# Fitting an antibody to HoxL

How can one antibody suit a surface where exposed hydrocarbon, charged side chains and bare backbone lie side by side? That is the problem posed by this site on HoxL, a hydrogenase expression/formation protein from Cupriavidus necator.

Target: MCIGIPMQVMAIEPGYAVCAGRGERRRVSSALVGDCQQGDWLLVFLDSARERIDALRAHEIDATLDMLQAALLGLDASEAQPRFELPSAMAREDLAVLSNSRDSSSY

Starting antibody Fv: VH: EVQLVQSGAEVKKPGSSVKVSCKASGGTFSIYAISWVRQAPGQGLEWMGGIIPELGTTNYAQKFQGRVTITADESTSTAYMELSSLRSEDTAVYYCARALYDDWYIFSWGQGTLVTVSS VL: NFMLTQPHSVSESPGKTVTISCTRSSGKIKNNFVYWYQQRPGSAPTTVIYRFFYRASGVPDRFSGSIDSSSNSASLTISGLKTEDEADYYCQSFDVSLNTVVFGGGTKLTVL

Here is the predicted structure of the unmutated complex.
């Protein structure tokens, strides 16, 4: 199942947006959503923006993905940490502490 | 544990400029935005602008467009804010803040730098 | 472009609950995340709530954030109020059209 992820536009390039979300950065095609601006939230599938969404919807999707990730790691839902919470940034990225990139890929 | 240390207080004449430094420690400097926020005495917070060093982009609040310049030096993990054509109403505490790209969400604040503009 | 309006001051007794509102003047509150900062006298602000609802690290669970679409507002609620909660509180959001950060005017919380 292809689950889109919410990503926020950081910068605009012709036909593309540099976006960030869930600990990743992607250069995504903006062809399907048209003009977007820095700060817009997009629902991204692979390397394509499919839909412009509001912040509440982005939160709802991220919360669902966080619950799914916690379930896959065998964590209690109360122990799930929001992806945009500030860890010790370097240790979190270095350790793959939430296994976000590794365990997400083992979906 | 992210720490931001700003340069010391300054007293300036109207019409001059001021450059405040903000040295960051803890974490990778380039993966965070640096935001500048000021607070006049007895007043609220006012966003001036910020820089995303990794993307090389700066954003300025419209009120300060043309008077503020924000730069960063990744080799020293230091950001700078320069405000020109100073007026008495620019008297304020100037904060640097380390932010995530997510709507400029601030997770760490510097100690503040008092800039007093008086003749 | 929009403004965020907060009550100028609120007060309440220790142990009680207080709610600080943050009303958006144009466009929907749900369109852009709201963040909350606490500033004690003489200190730099610190982060309390991010992305409408989440507590920052080290923030007690008696602090919570919410939104209400019908009043077009976000709120910070502090239950079990303690004297150390006496501070100024600011909401913040992002105005995409102006590519700028917007702060609310701030609310002074007094704990009597």
């Amino acid at each position: 199942m292809c689950i889109g992820i919410p990503m926020q536009v950081m910068a605009i390039e012709p036909g593309y947006a540099v976006c960030a979300g869930r600990g990743e950065r992607r250069r995504v095609s903006s062809a399907l959503v048209g003009d977007c601006q820095q700060g817009d939230w997009l629902l991204v599938f692979l390397d394509s923006a499919r839909e412009r969404i509001d912040a509440l919807r982005a939160h709802e999707i991220d919360a669902t993905l966080d619950m799914l990730q916690a379930a896959l790691l065998g964590l209690d839902a109360s122990e799930a940490q929001p992806r945009f919470e500030l860890p010790s940034a370097m240790a979190r990225e270095d350790l793959a502490v939430l296994s976000n990139s590794r365990d997400s890929s083992s979906y | 544990e992210v720490q931001l240390v700003q340069s010391g207080a300054e007293v300036k004449k109207p019409g001059s400029s001021v450059k405040v430094s903000c040295k960051a420690s803890g974490g990778t400097f380039s993966i965070y935005a640096i935001s500048w926020v000021r607070q006049a005495p007895g007043q609220g917070l006012e966003w001036m602008g910020g820089i995303i060093p990794e993307l090389g982009t700066t954003n300025y609040a419209q009120k300060f467009q043309g008077r503020v310049t924000i730069t960063a030096d990744e080799s020293t993990s230091t950001a700078y804010m320069e405000l020109s054509s100073l007026r008495s109403e620019d008297t304020a505490v100037y904060y640097c803040a380390r932010a995530l790209y997510d709507d400029w969400y601030i997770f760490s604040w510097g100690q503040g730098t008092l800039v007093t503009v008086s003749s | 472009n929009f403004m965020l309006t907060q009550p100028h001051s609120v007060s309440e007794s220790p142990g009680k609950t207080v709610t600080i509102s943050c009303t958006r003047s144009s466009g929907k509150i749900k369109n852009n995340f709201v963040y909350w900062y606490q500033q004690r006298p003489g200190s730099a602000p610190t982060t309390v709530i991010y992305r409408f609802f989440y507590r920052a690290s080290g923030v007690p669970d008696r602090f919570s954030g919410s939104i209400d679409s019908s009043s077009n507002s976000a709120s910070l609620t502090i239950s079990g109020l303690k004297t150390e909660d006496e501070a100024d509180y600011y909401c913040q959001s992002f105005d995409v059209s102006l590519n700028t950060v917007v702060f609310g005017g701030g609310t002074k919380l007094t704990v009597l």

All structures and effects here are computed rather than measured, with each outcome resting on a model's assessment of the predicted interface. The prefixes H: and L: mark the heavy and light chains, numbered sequentially rather than by an antibody scheme. Unprefixed residues belong to HoxL.

## H:I31→K, H:L100→K, L:K30→R, L:F53→Y

H:I31 touches E93, H:L100 grazes F84, L:K30 pairs with D54, and L:F53 covers L56 and H59. What do two lysines, arginine and tyrosine bring?

Prediction: Affinity is about the same, so the starting design stays. H:K31 loses contact while H:K100 reaches Y107, possibly an even trade. Both light-chain replacements preserve the old contacts.

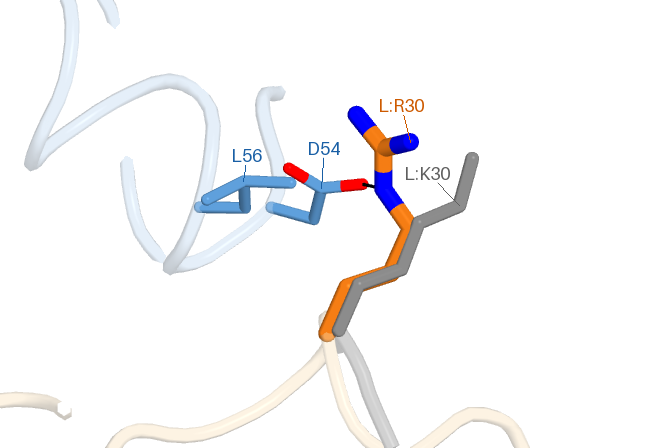
L:K30→R beside D54 and L56, with the old side chain gray, the new orange and target residues blue. Dashes in these pictures mark polar contacts in a single prediction; the text follows the consensus of the predictions, so the two can differ.

## H:D102→I, L:K30→R

H:D102 only brushes Q8 and F84. What if it turns hydrophobic while arginine replaces the lysine facing D54?

Prediction: Affinity is slightly higher, making this the best design so far. H:I102 lies against Q8 and M10, a plausible source of the gain, since L:R30 repeats lysine's contacts.

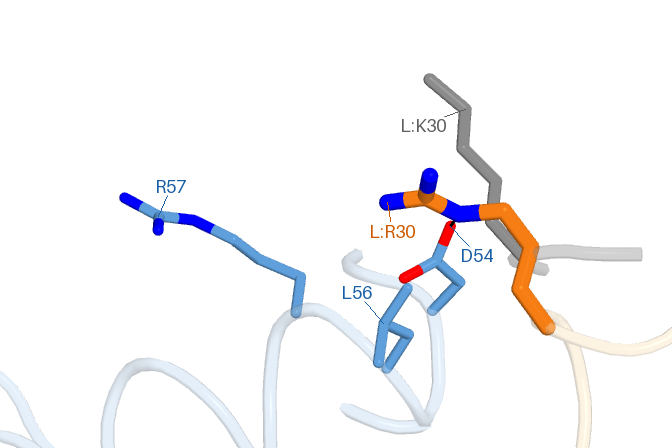
L:K30→R with D54, L56 and R57.

## L:N32→W, L:A56→F

L:N32 skims A55, and L:A56 has no lasting partner. Does aromatic bulk suit them?

Prediction: This mutant has lower affinity. The rings reach G39 and F84, but L:R51 loses its salt bridge to D62, which may outweigh the added packing.

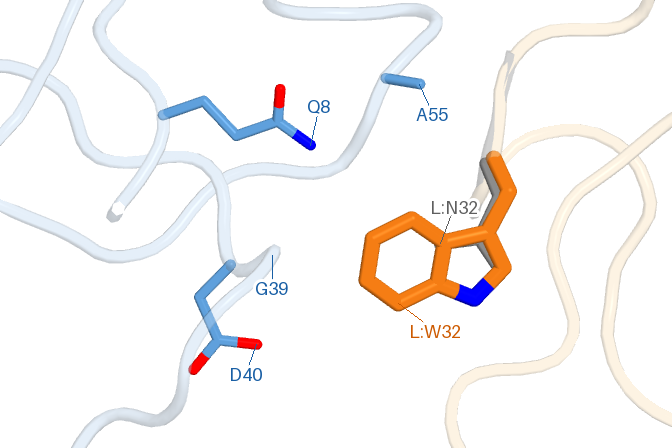
L:N32→W with Q8, G39, D40 and A55.

## H:L100→N, L:N32→Y

H:L100 now rests on E85, while L:N32 hardly meets A55. How do an amide and a tyrosine fare?

Prediction: Affinity is far lower. H:N100 touches P87, and tyrosine adds no contact. The shifted pose breaks the H:E54 salt bridge to R25 and the L:N31 backbone bond to A55, both likely costs.

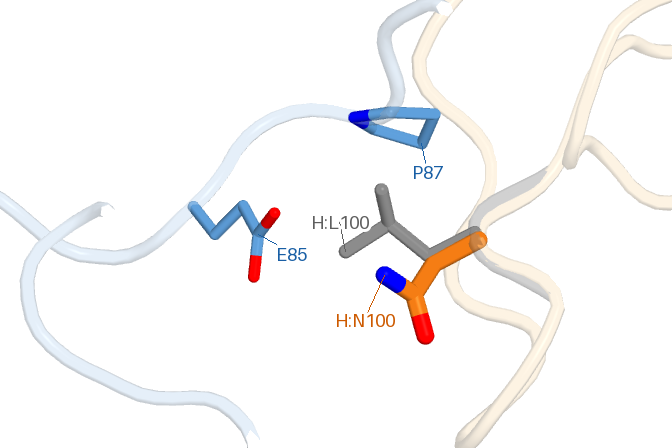
H:L100→N with E85 and P87.

## H:F107→Q, L:Y54→K

H:F107 contacts P87. L:Y54 hydrogen-bonds to H59 and touches P82 and F84. What happens when flexible, polar side chains replace both rings?

Prediction: Affinity is higher, and both mutations carry forward. H:Q107 has no stable contact, while L:K54 forms a salt bridge with D66. Either charge pairing or removal of the heavy-chain ring could contribute.

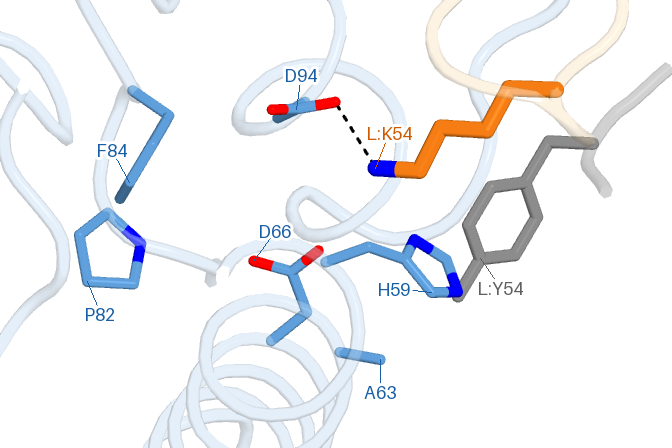
L:Y54→K with H59, D66, P82 and F84.

## H:L100→D, L:R30→K

H:L100 now lacks a partner, and L:R30 pairs with D54. What follows from adding an acid and restoring lysine?

Prediction: Affinity comes out lower. L:K30 keeps arginine's contacts, and H:D100 makes none. The acid may act indirectly by rearranging its loop, CDR-H3, since H:Y101 leaves M10.

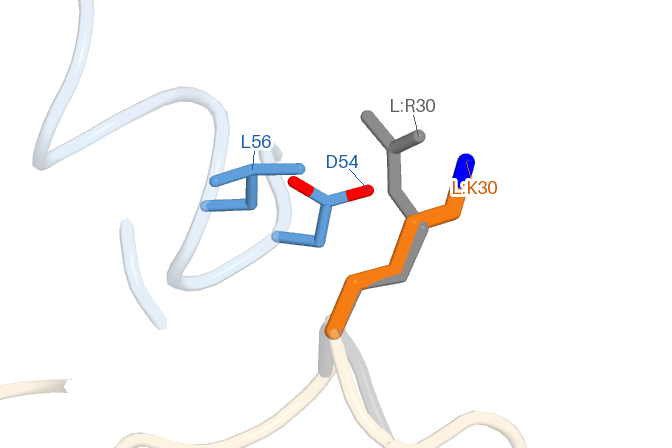
L:R30→K with D54 and L56.

## L:R30→I, L:N31→I

Both CDR-L1 residues bond backbone to backbone with A55, and L:R30 also pairs with D54. Do their side chains matter?

Prediction: The isoleucines give lower affinity. The backbone bonds survive, but hydrocarbon cannot form the salt bridge, which probably explains part of the loss.

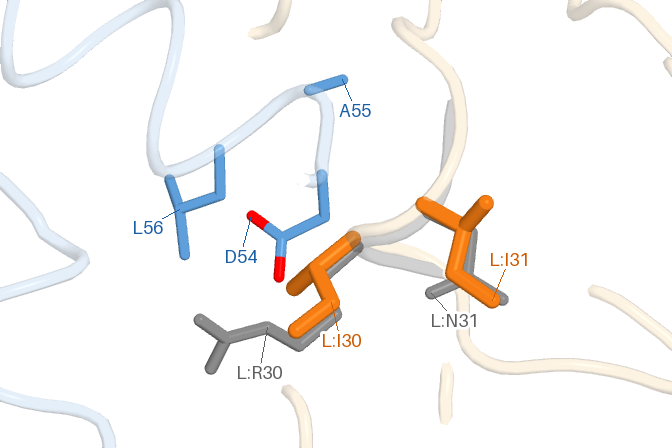
L:R30→I and L:N31→I with D54, A55 and L56.

## H:Y101→F, L:R30→K

H:Y101 leans on M10, and L:R30 on D54 and L56. What do two conservative swaps do?

Prediction: Affinity hardly changes, and neither is kept. H:F101 touches V9, M10 and Q38, and lysine maintains the charge pair. L:K54 loses D66, suggesting that this second salt bridge is dispensable.

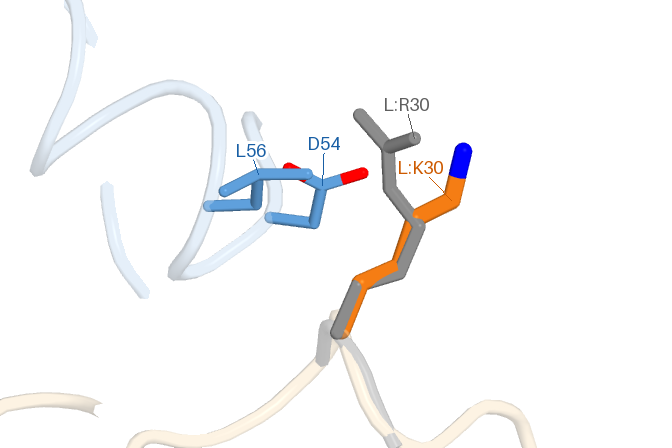
L:R30→K beside D54 and L56.

## H:L100→K, H:I102→G

H:L100 is unengaged, while H:I102 now sits against A20 and G21. How does the loop take lysine and glycine?

Prediction: Affinity is lower. H:K100 hydrogen-bonds to the Y107 backbone, but H:G102 scarcely reaches HoxL. Lost packing and extra flexibility are possible causes.

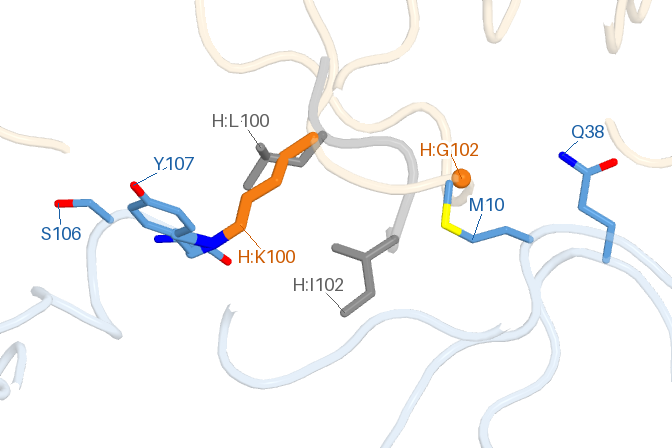
H:I102→G and H:L100→K with M10, Q38, S106 and Y107.

## H:R98→W, L:N32→F, L:F33→T, L:F53→N

H:R98 and L:N32 make little or no contact. L:F33 meets W41, A55 and H59, and L:F53 covers L56 and H59. Can the aromatic rings be redistributed?

Prediction: Affinity is much lower. The new rings gain nothing, L:T33 holds only H59, and L:N53 disengages. Uncovering the target helix probably hurts, although no mutation is isolated.

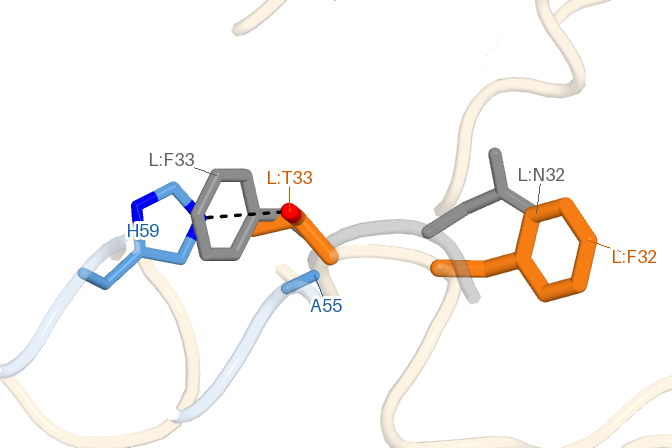
L:F33→T and L:N32→F with A55 and H59.

## H:Q107→F, L:F53→K

H:Q107 has no regular partner, whereas L:F53 rests on L56 and H59. What if the first regains its ring and the second becomes charged?

Prediction: Far lower affinity results. H:F107 touches E85, but L:K53 merely grazes H59, and L:I67 also leaves L56. Lysine seems a poor cover for this leucine, though the restored ring may share the blame.

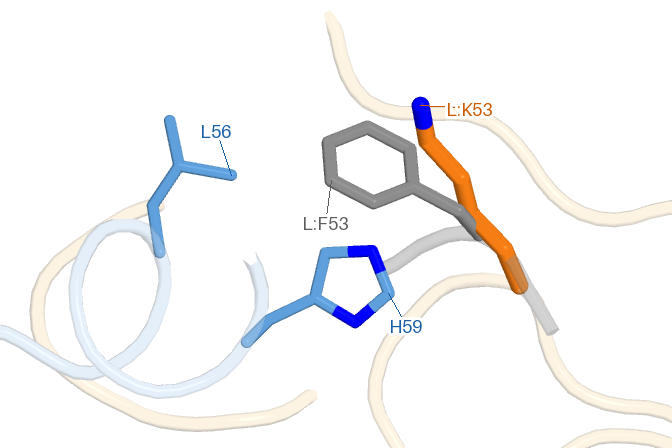
L:F53→K with L56 and H59.

## H:T57→I, H:W104→Q, L:N31→D, L:F94→W

Neither heavy-chain residue holds the target. L:N31 bonds to the A55 backbone, and L:F94 lies on G39. What comes of changing all four?

Prediction: Affinity is higher, and this becomes the best design so far. H:I57 reaches A11, L:W94 covers G39, and H:Q104 stays unengaged. L:D31 keeps the backbone bond despite the like charge of nearby D54. Added nonpolar packing may explain the gain, but the credit cannot be divided.

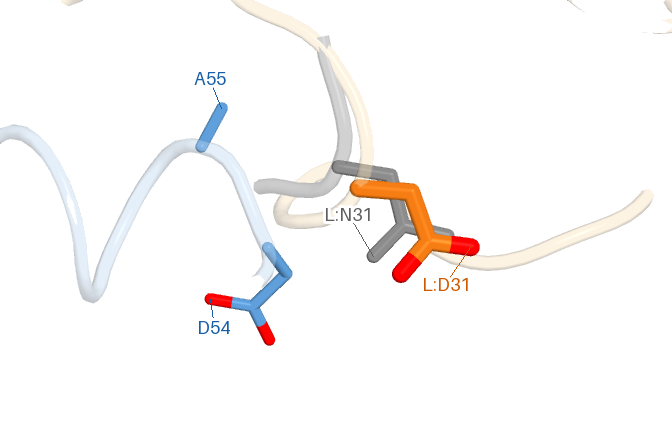
L:N31→D with D54 and A55.

## H:I31→K, L:A56→P

H:I31 now touches R25, and L:A56 has no consistent contact. How do lysine and proline compare?

Prediction: Affinity is essentially unchanged, and neither is adopted. Neither new residue engages HoxL, suggesting that both positions are peripheral.

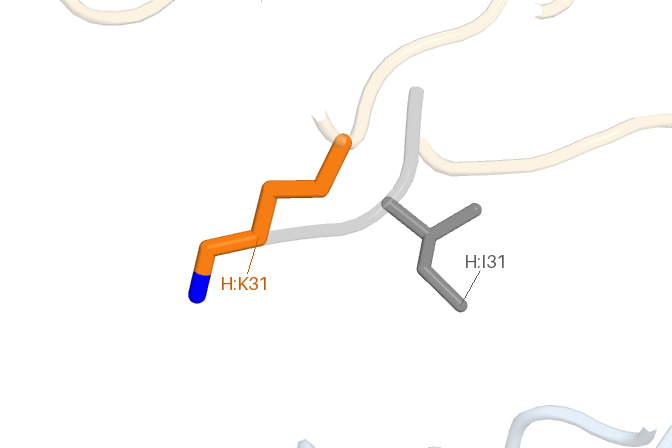
H:I31→K, with no target residue near enough to draw.

## H:I102→D, L:R30→I, L:D31→L, L:W94→F

H:I102 contacts Q8, M10 and Q38. L:R30 pairs with D54, L:D31 bonds to A55, and L:W94 covers G39. What if charge and hydrocarbon trade places while the ring shrinks?

Prediction: Affinity is far lower. No reliable pose emerges, so contacts cannot explain the result.

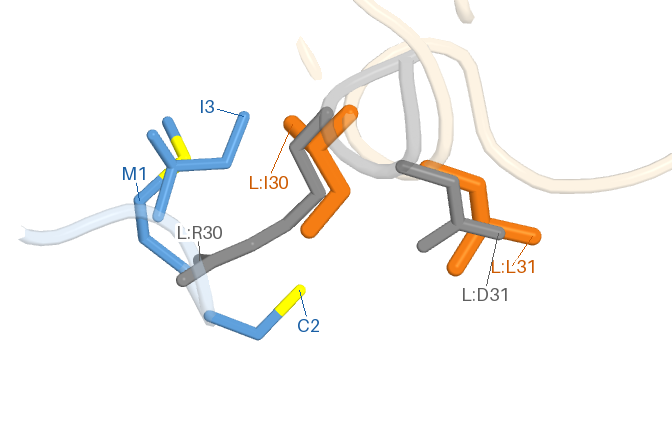
L:R30→I and L:D31→L with M1, C2 and I3.

## H:I31→N, H:I102→D, H:Q107→F, L:F53→K

H:I31 meets R25, H:I102 meets M10, and L:F53 meets L56. Suppose all three turn polar while the unengaged H:Q107 turns aromatic. What then?

Prediction: This mutant shows much lower affinity and no dependable pose. It repeats the unfavorable pairing of H:Q107→F with L:F53→K, a likely contributor.

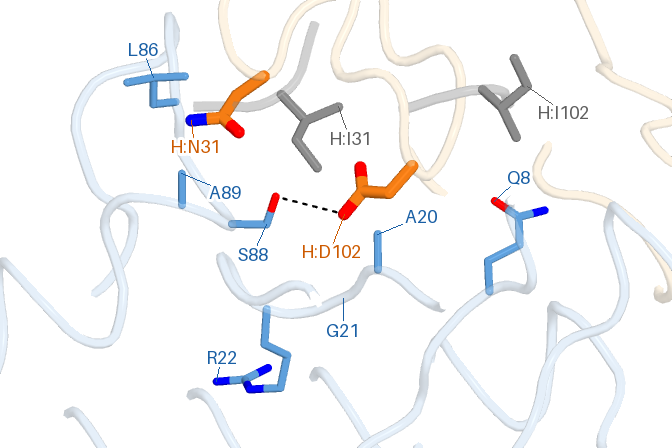
H:I102→D and H:I31→N with target residues including Q8, A20, R22 and L86.

## H:I57→T, H:I102→D

H:I57 rests on A11, and H:I102 on Q8, M10 and Q38. What does reverting both do?

Prediction: Affinity stays about level, and the isoleucines remain. H:T57 brushes Q38, H:D102 meets G21, and H:D103 gains a salt bridge to R22, perhaps compensating for lost packing.

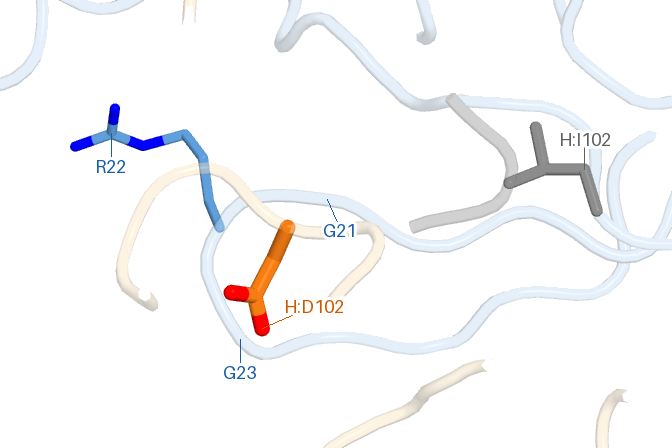
H:I102→D with G21, R22 and G23.

## H:N59→L, H:R98→L

H:N59 skims Q38, and H:R98 has no lasting contact. Would leucines find partners?

Prediction: Affinity is similar, and the mutant is set aside. Neither leucine adds a contact, which probably explains why.

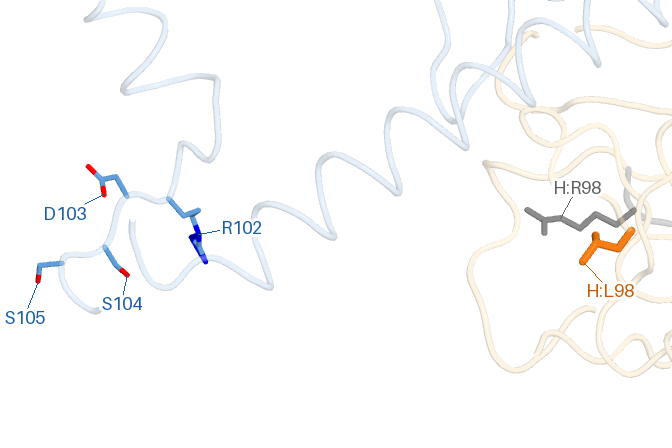
H:R98→L with target residues R102, D103, S104 and S105.

## H:I102→Y, L:W94→Q

H:I102 makes a backbone hydrogen bond with Q8, and L:W94 lies over G39. What if one gains a ring and the other gives one up?

Prediction: Affinity ends up far lower. H:Y102 moves to A20, G23 and L98, while L:Q94 loses contact. Either the displaced loop or the uncovered glycine could be responsible.

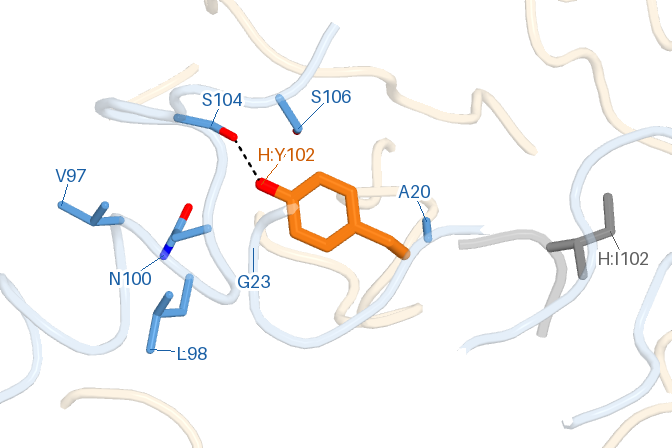
H:I102→Y with target residues including A20, G23, L98 and S104.

## H:I31→D, L:W94→Y

H:I31 lies against R25, and L:W94 against G39. How do an acid and a smaller ring perform?

Prediction: There is little change in affinity, and neither carries forward. H:D31 forms a salt bridge with R25, perhaps offset by the cost of shedding water. L:Y94 still covers G39.

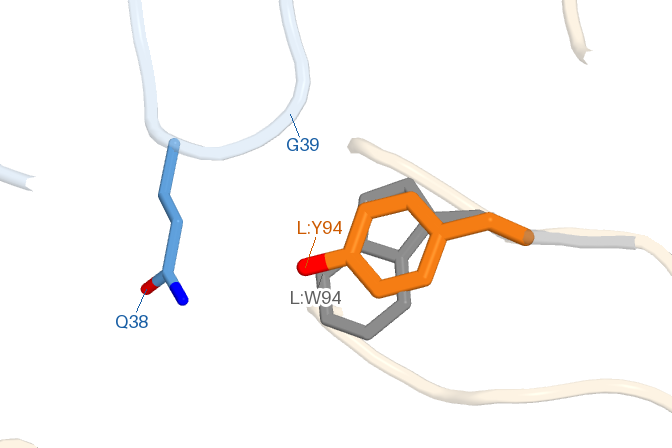
L:W94→Y with Q38 and G39.

## What HoxL asks of a binder

The best design overall combines H:T57→I, H:D102→I, H:W104→Q, H:F107→Q, L:K30→R, L:N31→D, L:Y54→K and L:F94→W. Its predicted affinity is far higher than the starting design's, and its interface is modelled with confidence.

Final design: VH: EVQLVQSGAEVKKPGSSVKVSCKASGGTFSIYAISWVRQAPGQGLEWMGGIIPELGITNYAQKFQGRVTITADESTSTAYMELSSLRSEDTAVYYCARALYIDQYIQSWGQGTLVTVSS VL: NFMLTQPHSVSESPGKTVTISCTRSSGKIRDNFVYWYQQRPGSAPTTVIYRFFKRASGVPDRFSGSIDSSSNSASLTISGLKTEDEADYYCQSWDVSLNTVVFGGGTKLTVL

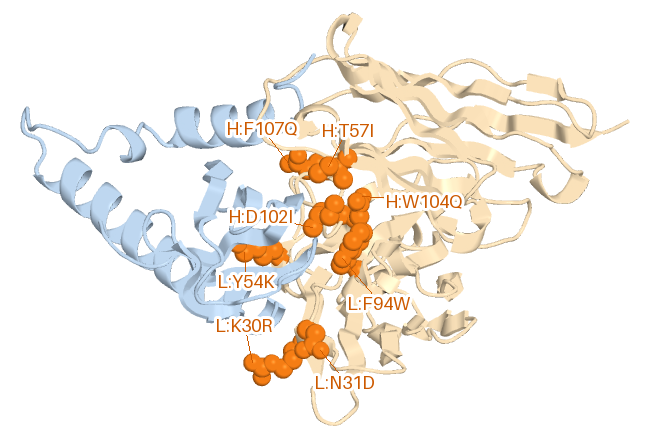
The final complex, with HoxL pale blue, the antibody pale orange and mutated side chains as orange spheres.

The predictions favor aromatic cover for the helix bearing A55, L56 and H59, supplied by L:F33, L:F52 and L:F53, with tyrosine tolerated at the last. Positive charges flank this patch: arginine or lysine at L:30 faces D54, and L:R51 faces D62. They also favor a ring at L:94, plausibly because G39 leaves flat backbone exposed, and the combination of H:Q107 with L:K54.

The heavy chain appears more adaptable. It places nonpolar side chains around M10, A11 and V18 and pairs H:E54 with R25. Isoleucine suits H:102, although aspartate can serve.

The changes to avoid, all tested alongside others, are aromatic bulk at L:32, loss of the charge at L:30, and nonaromatic polar residues at L:33, L:53 or L:94. Every mutant carrying one of these has lower predicted affinity.